# Nanobody substitutions against a Plantibacter YdhG-like protein

The target was the YdhG-like domain-containing protein from Plantibacter.

Target sequence: MTSAEVDAYLDSLSHQLKPVVVRLREAIMASDEGFSEHLKWKAPSFVYAGEDRVTFALHPANRIRIVLHRGVQRRADADGFRFEDPSGLVVWAAPDRGVVTFASVEAAADAEAALLELIGRWVRA

Starting nanobody, numbered sequentially rather than by an antibody scheme: QVQLQESGGGLVQAGGSLRLSCAVSGITFSGSAMYWYRQAPGKQRELVAIIYPFGFTQYADSAKGRFTISRDNTKNTVYLQMDNLKPEDTAVYYCNAEYRDRDYWGQGTQVTVSS

A model of the two together, with the target as the first chain:
């Protein structure tokens, strides 16, 4: 899977916050040379150290959800895993799985720097 | 081989409820996202609901507040509870899974909501 596949997906995407999706995809990919991208769960997903770690969830079309996870399979250290998150951006479903939600261009723009810092720490955890 | 089998469709009056089931085999179910789509006559297939491996869900605007997607990983089954049904919910409902970079679809189950 290649960036061309993600480009094609985004070209055809019908979403009310599409400029934000495009911007965040570019920003995440630019934030670290260790990222690669492909489609997972029918949306752009960012791979770090061989695992999907950050995946868009773009339905419904009026908000963006960004799923922080540690891959599709439960990892061996999941019971002891802890991640400190002072950002206030994430609703944690479990210590190793959380969701960031944006419902407007303004909210996403305001949070972009904090989001990128969070993602950088997340993928190294 | 991968198989998805929907059940639970039927005829129901407006305001009623139905529970759809989709039994799945041939994939690693607990690690897969599961989807419900629907297709009304003369319309394009549309997403209704998503449930991720970790239990997080998403809904189309038309379904939010009325439909609930859930899963039972011990039975390899995904469900769609549909409450307060309306005539515009009439469609064939399809279960869908992505596995090893391929999409798999069930045969569909007809839901008909009479006014």
């Amino acid at each position: 899977m290649t960036s061309a596949e993600v480009d094609a997906y985004l070209d055809s995407l019908s979403h009310q916050l599409k400029p934000v999706v495009v911007r965040l995809r570019e920003a995440i990919m630019a934030s670290d040379e260790g990222f690669s991208e492909h489609l997972k769960w029918k949306a752009p997903s960012f791979v770090y150290a061989g695992e999907d770690r950050v995946t868009f969830a773009l339905h419904p079309a009026n908000r963006i959800r960004i799923v922080l996870h540690r891959g599709v399979q439960r990892r061996a250290d999941a019971d002891g895993f802890r991640f400190e998150d002072p950002s206030g951006l994430v609703v944690w479903a479990a210590p190793d799985r959380g969701v960031v939600t944006f419902a407007s261009v303004e909210a996403a723009a305001d949070a972009e720097a904090a989001l990128l810092e969070l993602i950088g720490r997340w993928v190294r955890a | 081989q991968v198989q998805l089998q929907e059940s639970g469709g039927g005829l129901v009056q407006a305001g009623g409820s139905l529970r759809l089931s989709c039994a799945v085999s041939g994939i690693t179910f607990s690690g897969s996202a599961m989807y419900w789509y629907r297709q009304a006559p003369g319309k394009q297939r549309e997403l209704v609901a998503i449930i991720y491996p970790f239990g997080f869900t998403q809904y189309a605007d038309s379904a939010k507040g009325r439909f609930t997607i859930s899963r039972d990983n011990t039975k390899n089954t995904v469900y769609l509870q549909m409450d307060n049904l309306k005539p515009e919910d009439t469609a064939v409902y399809y279960c869908n899974a992505e596995y090893r970079d391929r999409d798999y679809w069930g045969q569909g189950t007809q839901v008909t909501v009479s006014s």

All structures and binding changes below were predicted by computation, not observed in experiments.

## The target loops at V72, H59 and W41

The first variant carried G31N in CDR1, where glycine had only grazed target V72. The substitution was predicted to improve binding greatly. The asparagine lay against target V72 and Q73, probably filling space that glycine left empty. Elsewhere, binder Y35 traded a hydrogen bond to the target W41 backbone for packing on that residue, and binder Y37 and F54 reached target K42 and H69, respectively. This variant became the working design.

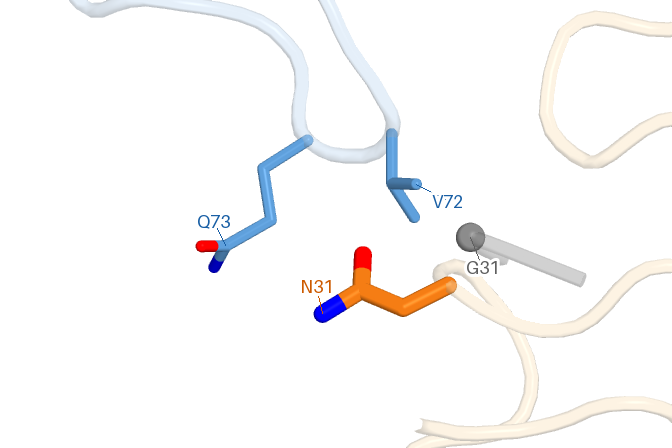
G31N beside target V72 and Q73, with the old side chain in gray, the new one in orange and target residues in blue. Throughout, dashed lines are the polar contacts of just the one model drawn; some don't hold up in repeat predictions, and the text doesn't count them.

I50L changed a CDR2 isoleucine that brushed target H59. With this substitution, the binder was expected to bind about equally well. Leucine met H59 just as lightly, which may explain the tolerance, and a new backbone hydrogen bond from binder F54 to target R97 brought no evident benefit. The working design kept I50.

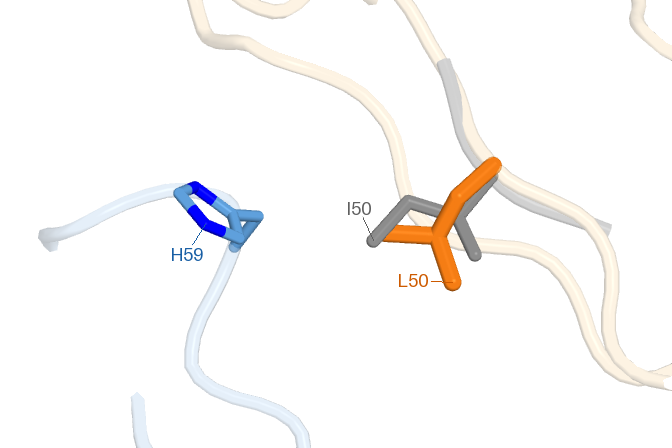
I50L beside target H59.

Y35H replaced a CDR1 tyrosine that rested against target W41 and K42. The variant's predicted affinity decreased sharply. Histidine touched only K42, and that lysine lost its contact with binder Y37 and its hydrogen bond to binder N96. With the neighboring residues as they then stood, the smaller ring apparently supported this loop less well. The substitution was set aside.

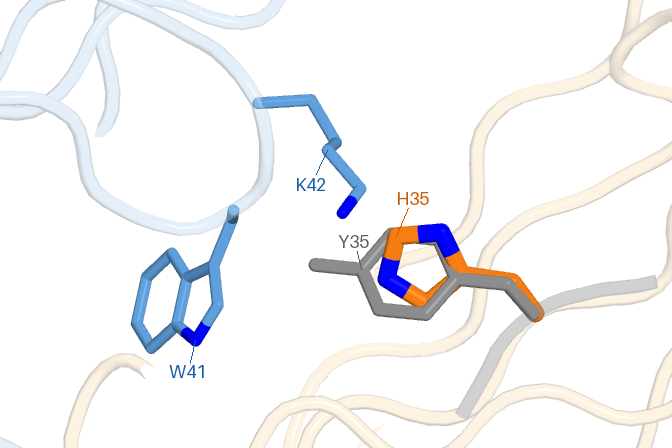
Y35H with target W41 and K42.

Y52L exchanged a CDR2 tyrosine that also lay against target W41. Following the substitution, the modelled complex showed improved binding. Leucine kept the W41 contact, while binder F54 lost touch with target H69. The contacts did not explain the gain, though a compact aliphatic group may have fitted more easily beside the tryptophan. Y52L joined the working design.

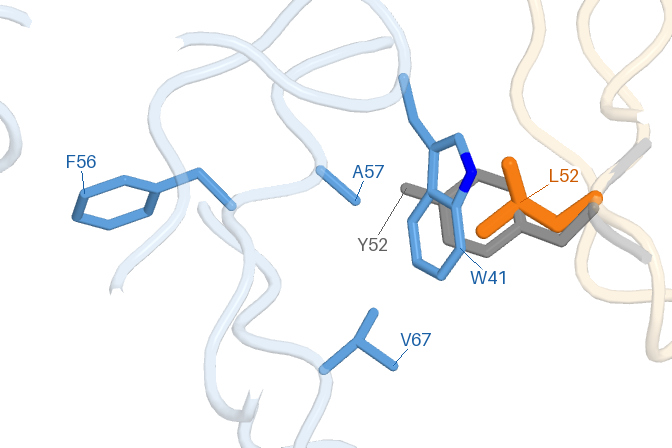
Y52L among target W41, F56, A57 and V67.

## CDR2, CDR1 and the target's strands

Q58W replaced a CDR2 glutamine that contacted target A57 and H59 and hydrogen-bonded to the target backbone at L58 and H59. In the prediction, it left the binder holding the target far less tightly. Tryptophan settled against target A57, R65 and V67, but both hydrogen bonds disappeared, as did the one between the binder T57 backbone and target R65. The added packing probably could not replace this polar network. Q58 stayed.

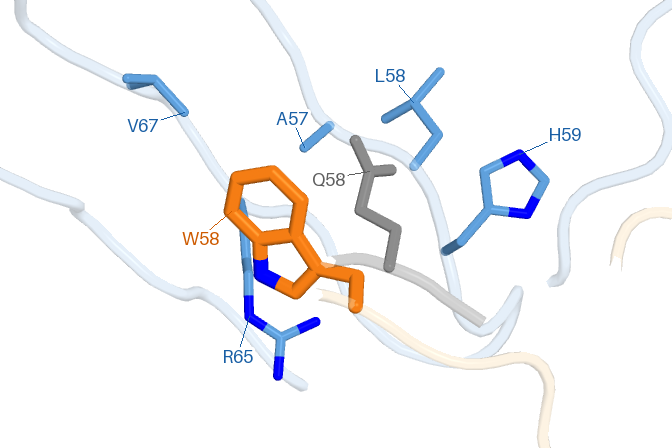
Q58W with target A57, L58, H59, R65 and V67.

The next variant combined A33V in CDR1 with L52Y and F54R in CDR2. All three outgoing residues touched target W41, and the phenylalanine also met target V67 and R97. Together the substitutions were predicted to impair binding severely. The binder could not be placed reliably, so its new contacts were unknown. Crowding at W41 or repulsion from R97 was plausible, but no single substitution could be blamed. None was kept.

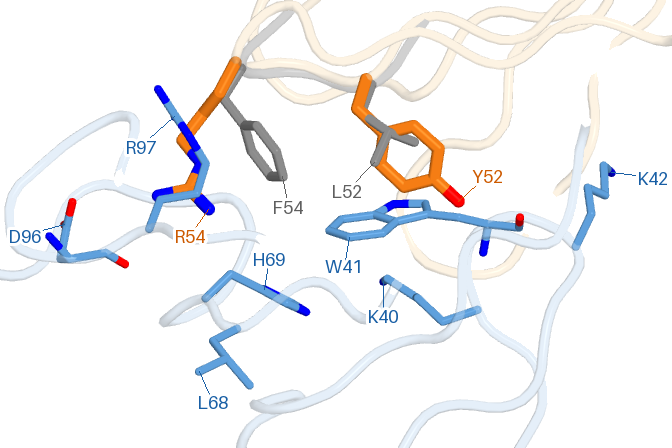
L52Y and F54R laid onto the earlier design's pose, with target residues including W41, H69 and R97.

T57V altered a CDR2 threonine whose backbone hydrogen-bonded to target R65. With valine there, the binder was expected to bind about as well as before. The bond survived, presumably because it did not depend on the threonine hydroxyl. The working design was unchanged.

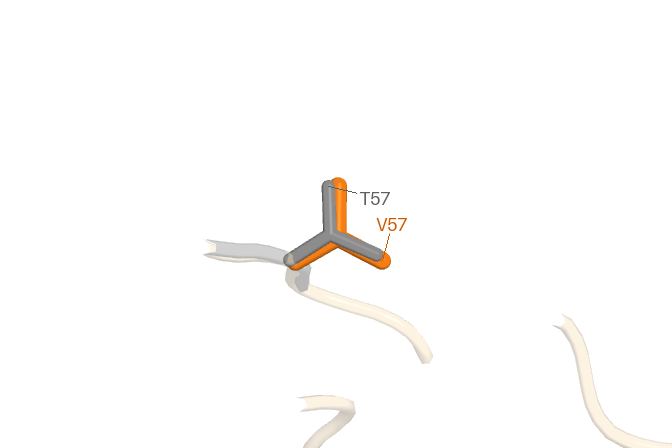
T57V, with no target residue near enough to be drawn.

N31I replaced the CDR1 asparagine, which by now only skimmed target V72 and Q73. The variant's computed affinity was essentially maintained. Isoleucine sat more closely against both, suggesting that extra hydrophobic contact here offered little beyond what asparagine supplied. N31 was retained.

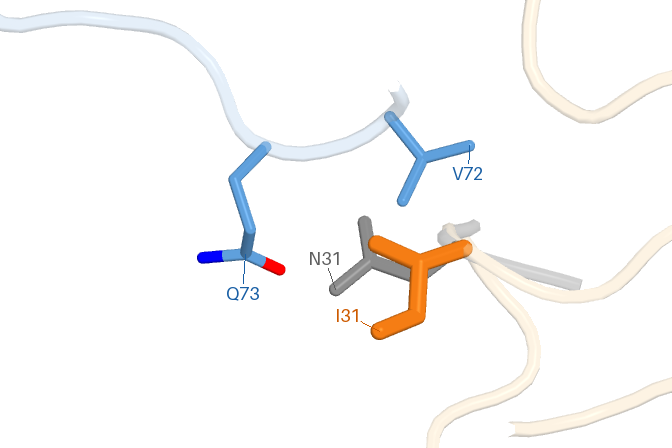
N31I beside target V72 and Q73.

F54N changed the CDR2 phenylalanine lying among target W41, V67 and R97. Following this substitution, the modelled complex showed greatly impaired binding. Asparagine reached only R97. A small polar amide probably could not bridge the nonpolar tryptophan and valine as the phenyl ring had. F54 stayed.

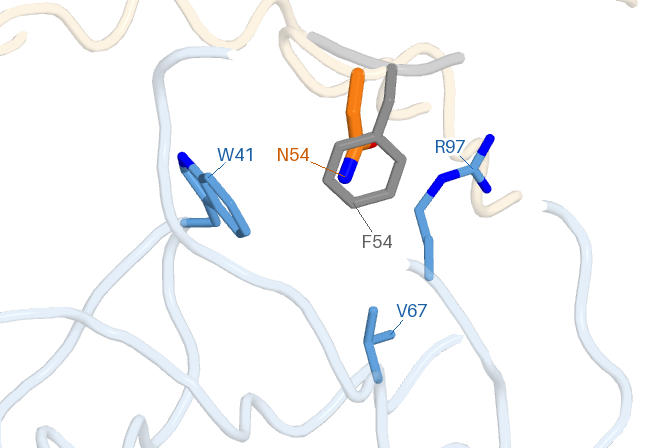
F54N among target W41, V67 and R97.

F56E replaced the nearby CDR2 phenylalanine that covered target A57, R65, V67 and V99. The prediction had the variant binding less tightly. Glutamate left that patch for a salt bridge with target R97, and binder F54 moved off target W41 and V67 onto V72. The charge pair apparently did not repay the lost hydrophobic contacts, and it was not adopted.

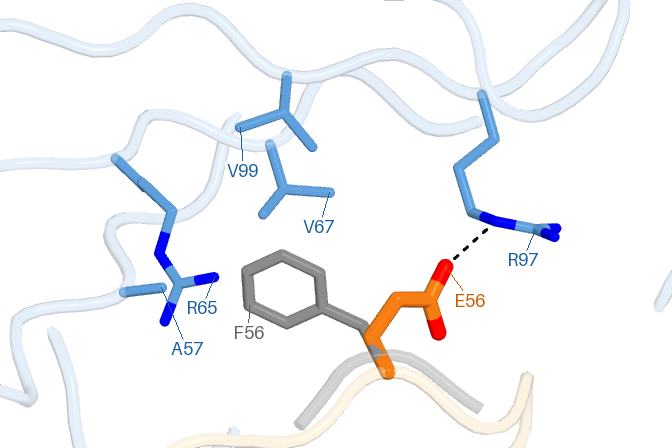
F56E with target A57, R65, V67, R97 and V99.

## Around target W41 and K42

A33Q lengthened the CDR1 alanine that sat against target W41. It was predicted to weaken binding greatly. Glutamine still touched the tryptophan, but binder P53 and E98 no longer packed against it. The longer side chain probably crowded a spot where several binder residues converged. It was not carried forward.

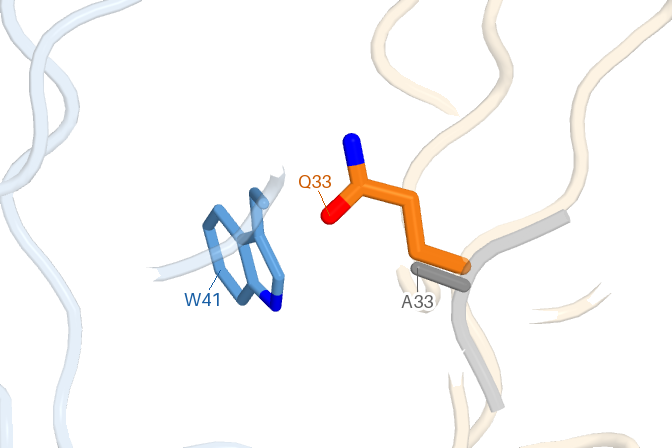
A33Q beside target W41.

L52P came together with N96D and D103E in CDR3. The leucine had contacted target W41, while the asparagine and aspartate held target K42 through a hydrogen bond and a salt bridge, respectively. With all three made, the binder was expected to bind far worse. Proline still met W41 and both new acids paired with K42, but binder F56 lost target A57 and R65. Proline may have distorted CDR2, or the acids may have repelled each other; the variant did not separate these possibilities and was dropped.

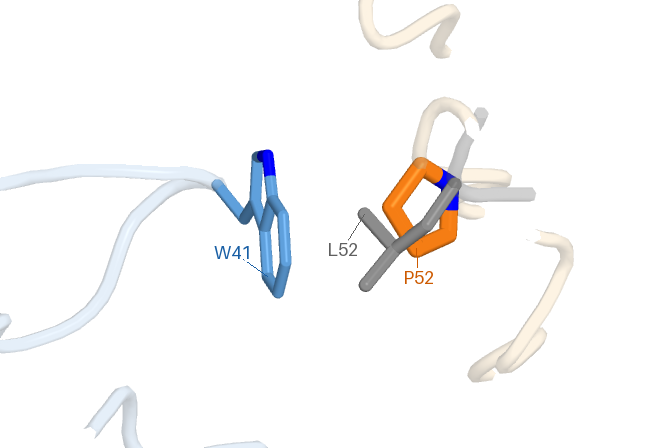
L52P beside target W41.

D103E was then made alone, extending the binder's salt-bridge partner for target K42 by one carbon. Predicted affinity stayed about level. The bridge persisted, so charge seemed to matter more than length, and the preceding loss more likely involved L52P or N96D. The working design kept D103.

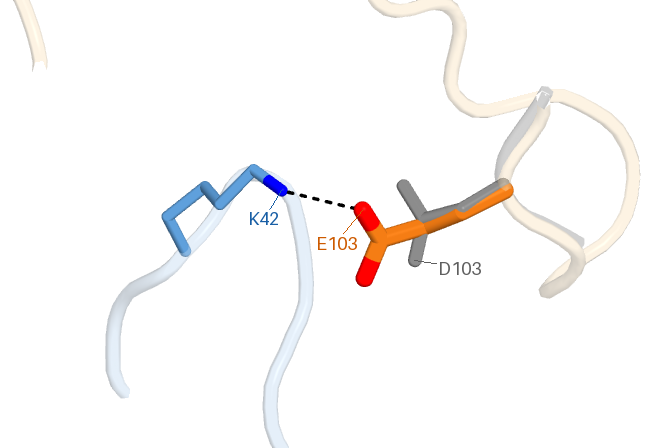
D103E beside target K42.

Another variant combined N31R, L52F and T57I. Beforehand, the asparagine lightly touched target V72 and Q73, the leucine lay on target W41, and the threonine backbone bonded to target R65. Following these substitutions, the complex showed much poorer computed binding. Arginine hydrogen-bonded to Q73 and phenylalanine met W41, but the R65 bond was lost, along with a salt bridge between binder D101 and target K40. The combined bulk may have shifted the binder. None of the three was kept.

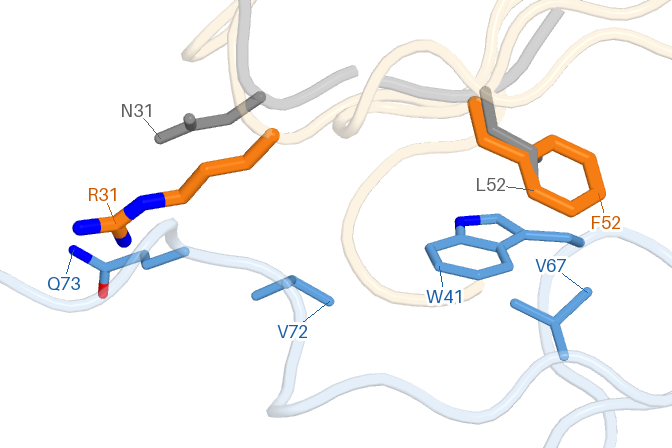
N31R and L52F with target W41, V67, V72 and Q73.

A33S, Y35H and F56L were also made together. The alanine had touched target W41, the tyrosine target W41 and K42, and the phenylalanine target A57, R65, V67 and V99. In the prediction, the set left the binder holding the target more tightly. Serine kept W41, histidine kept K42, and leucine only brushed the phenylalanine's former partners, while binder I50 gained a contact with target K42. These contacts did not clearly explain the improvement. Since Y35H alone had been strongly unfavorable in an earlier design, its effect probably depended on its surroundings, including the intervening Y52L. All three entered the working design.

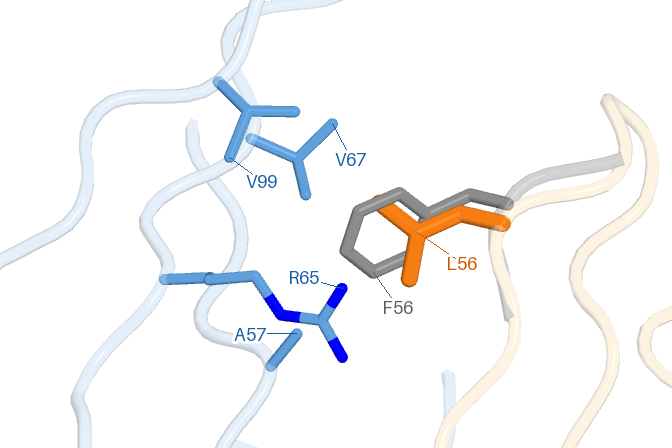
F56L with target A57, R65, V67 and V99.

## Contacts with target W41 and R65

L52I moved the branch point of the CDR2 side chain resting on target W41. It was predicted to make little difference to binding. Isoleucine preserved that contact, although binder F54 lost target V67. Either aliphatic isomer seemed to suit the tryptophan, and L52 remained.

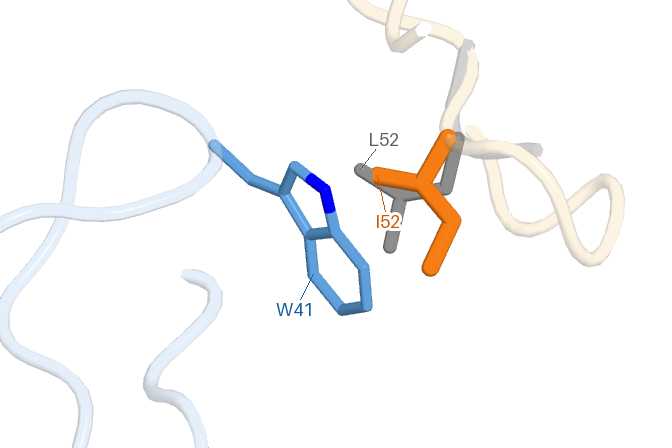
L52I beside target W41.

E98D shortened a CDR3 glutamate that lay against target W41 and hydrogen-bonded to its backbone. With this change, the binder was expected to bind less well. Aspartate kept both interactions, and binder Y37 gained a contact with target K42, so the contacts did not account for the decline. The shorter reach may have strained the geometry. E98 stayed.

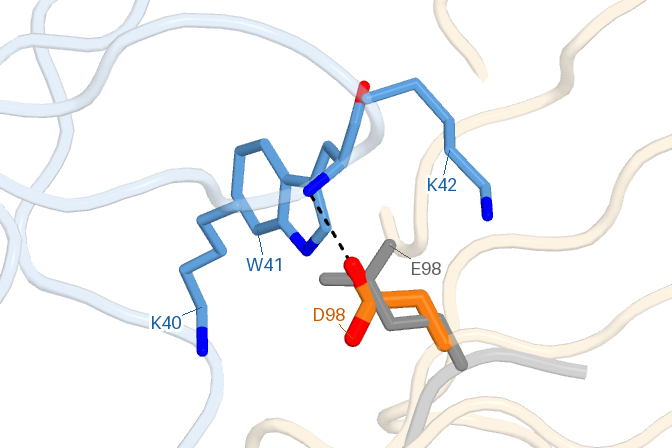
E98D with target K40, W41 and K42.

S33F put an aromatic ring in place of the CDR1 serine touching target W41. The variant's predicted affinity fell steeply. No dependable bound arrangement emerged, but the result agreed with A33Q in suggesting little room beside the tryptophan. S33 was retained.

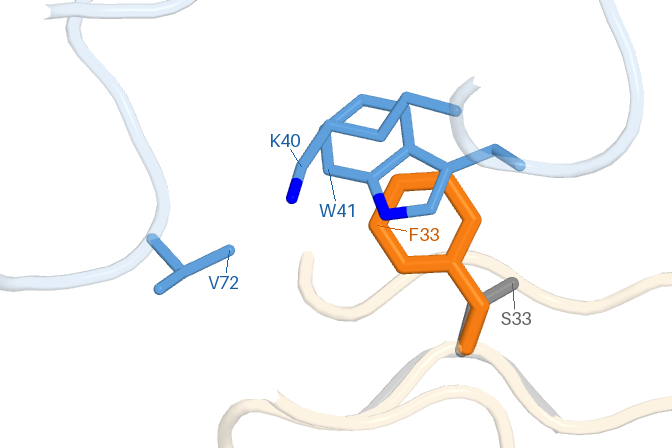
S33F laid onto the earlier design's pose, with target K40, W41 and V72.

T57D placed an acid at the CDR2 position whose backbone bonded to target R65. Following the substitution, modelled binding was about unchanged. The backbone bond remained and no salt bridge formed, again suggesting that this side chain contributed little directly. The working design kept T57.

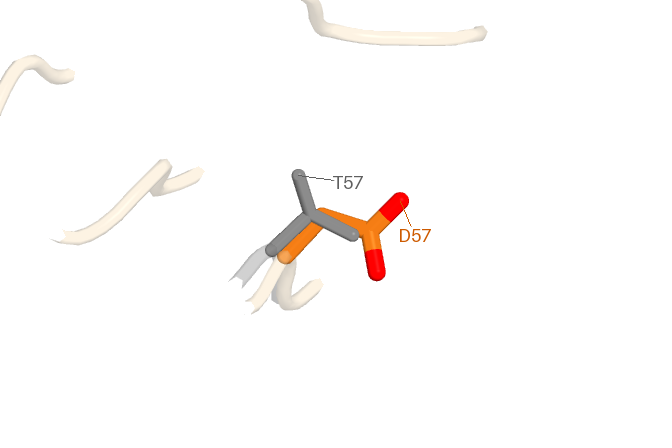
T57D, with no target residue near enough to be drawn.

## The whole interface

The best design carried G31N, A33S, Y35H, Y52L and F56L, and was predicted to bind far better than the starting nanobody.

Final sequence: QVQLQESGGGLVQAGGSLRLSCAVSGITFSNSSMHWYRQAPGKQRELVAIILPFGLTQYADSAKGRFTISRDNTKNTVYLQMDNLKPEDTAVYYCNAEYRDRDYWGQGTQVTVSS

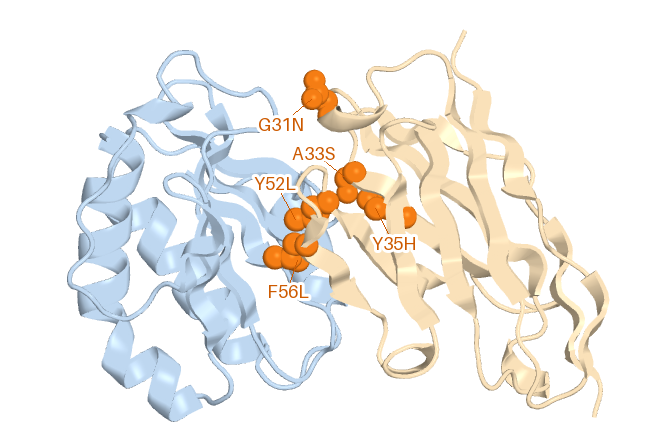
The final complex, with the target in pale blue, the binder in pale orange and side chains that differ from the start as orange spheres.

The predictions favored a close but uncrowded fit around target W41, formed by binder positions 33, 52, 53, 54 and 98. That meant a small alanine or serine at 33, leucine or isoleucine at 52, phenylalanine at 54, and glutamate rather than aspartate at 98. Binder P53 was never varied.

Around that center, the favored designs kept binder Q58 bonded to the target backbone at L58 and H59, and binder acids at 101 and 103 paired with target K40 and K42, with either acid serving at 103. Asparagine or isoleucine at binder position 31 reached target V72. Binder position 56 appeared to suit a hydrophobic residue, though leucine there and histidine at 35 were favored only as a set with A33S. Binder position 50 tolerated leucine, and 57 tolerated valine or aspartate.

The predictions argued against bulk at binder position 33, a small polar residue at 54, an acid at 56, tryptophan at 58 and Y35H without accompanying changes. Additional salt bridges or packing were no guarantee of better predicted binding, especially when they displaced existing contacts.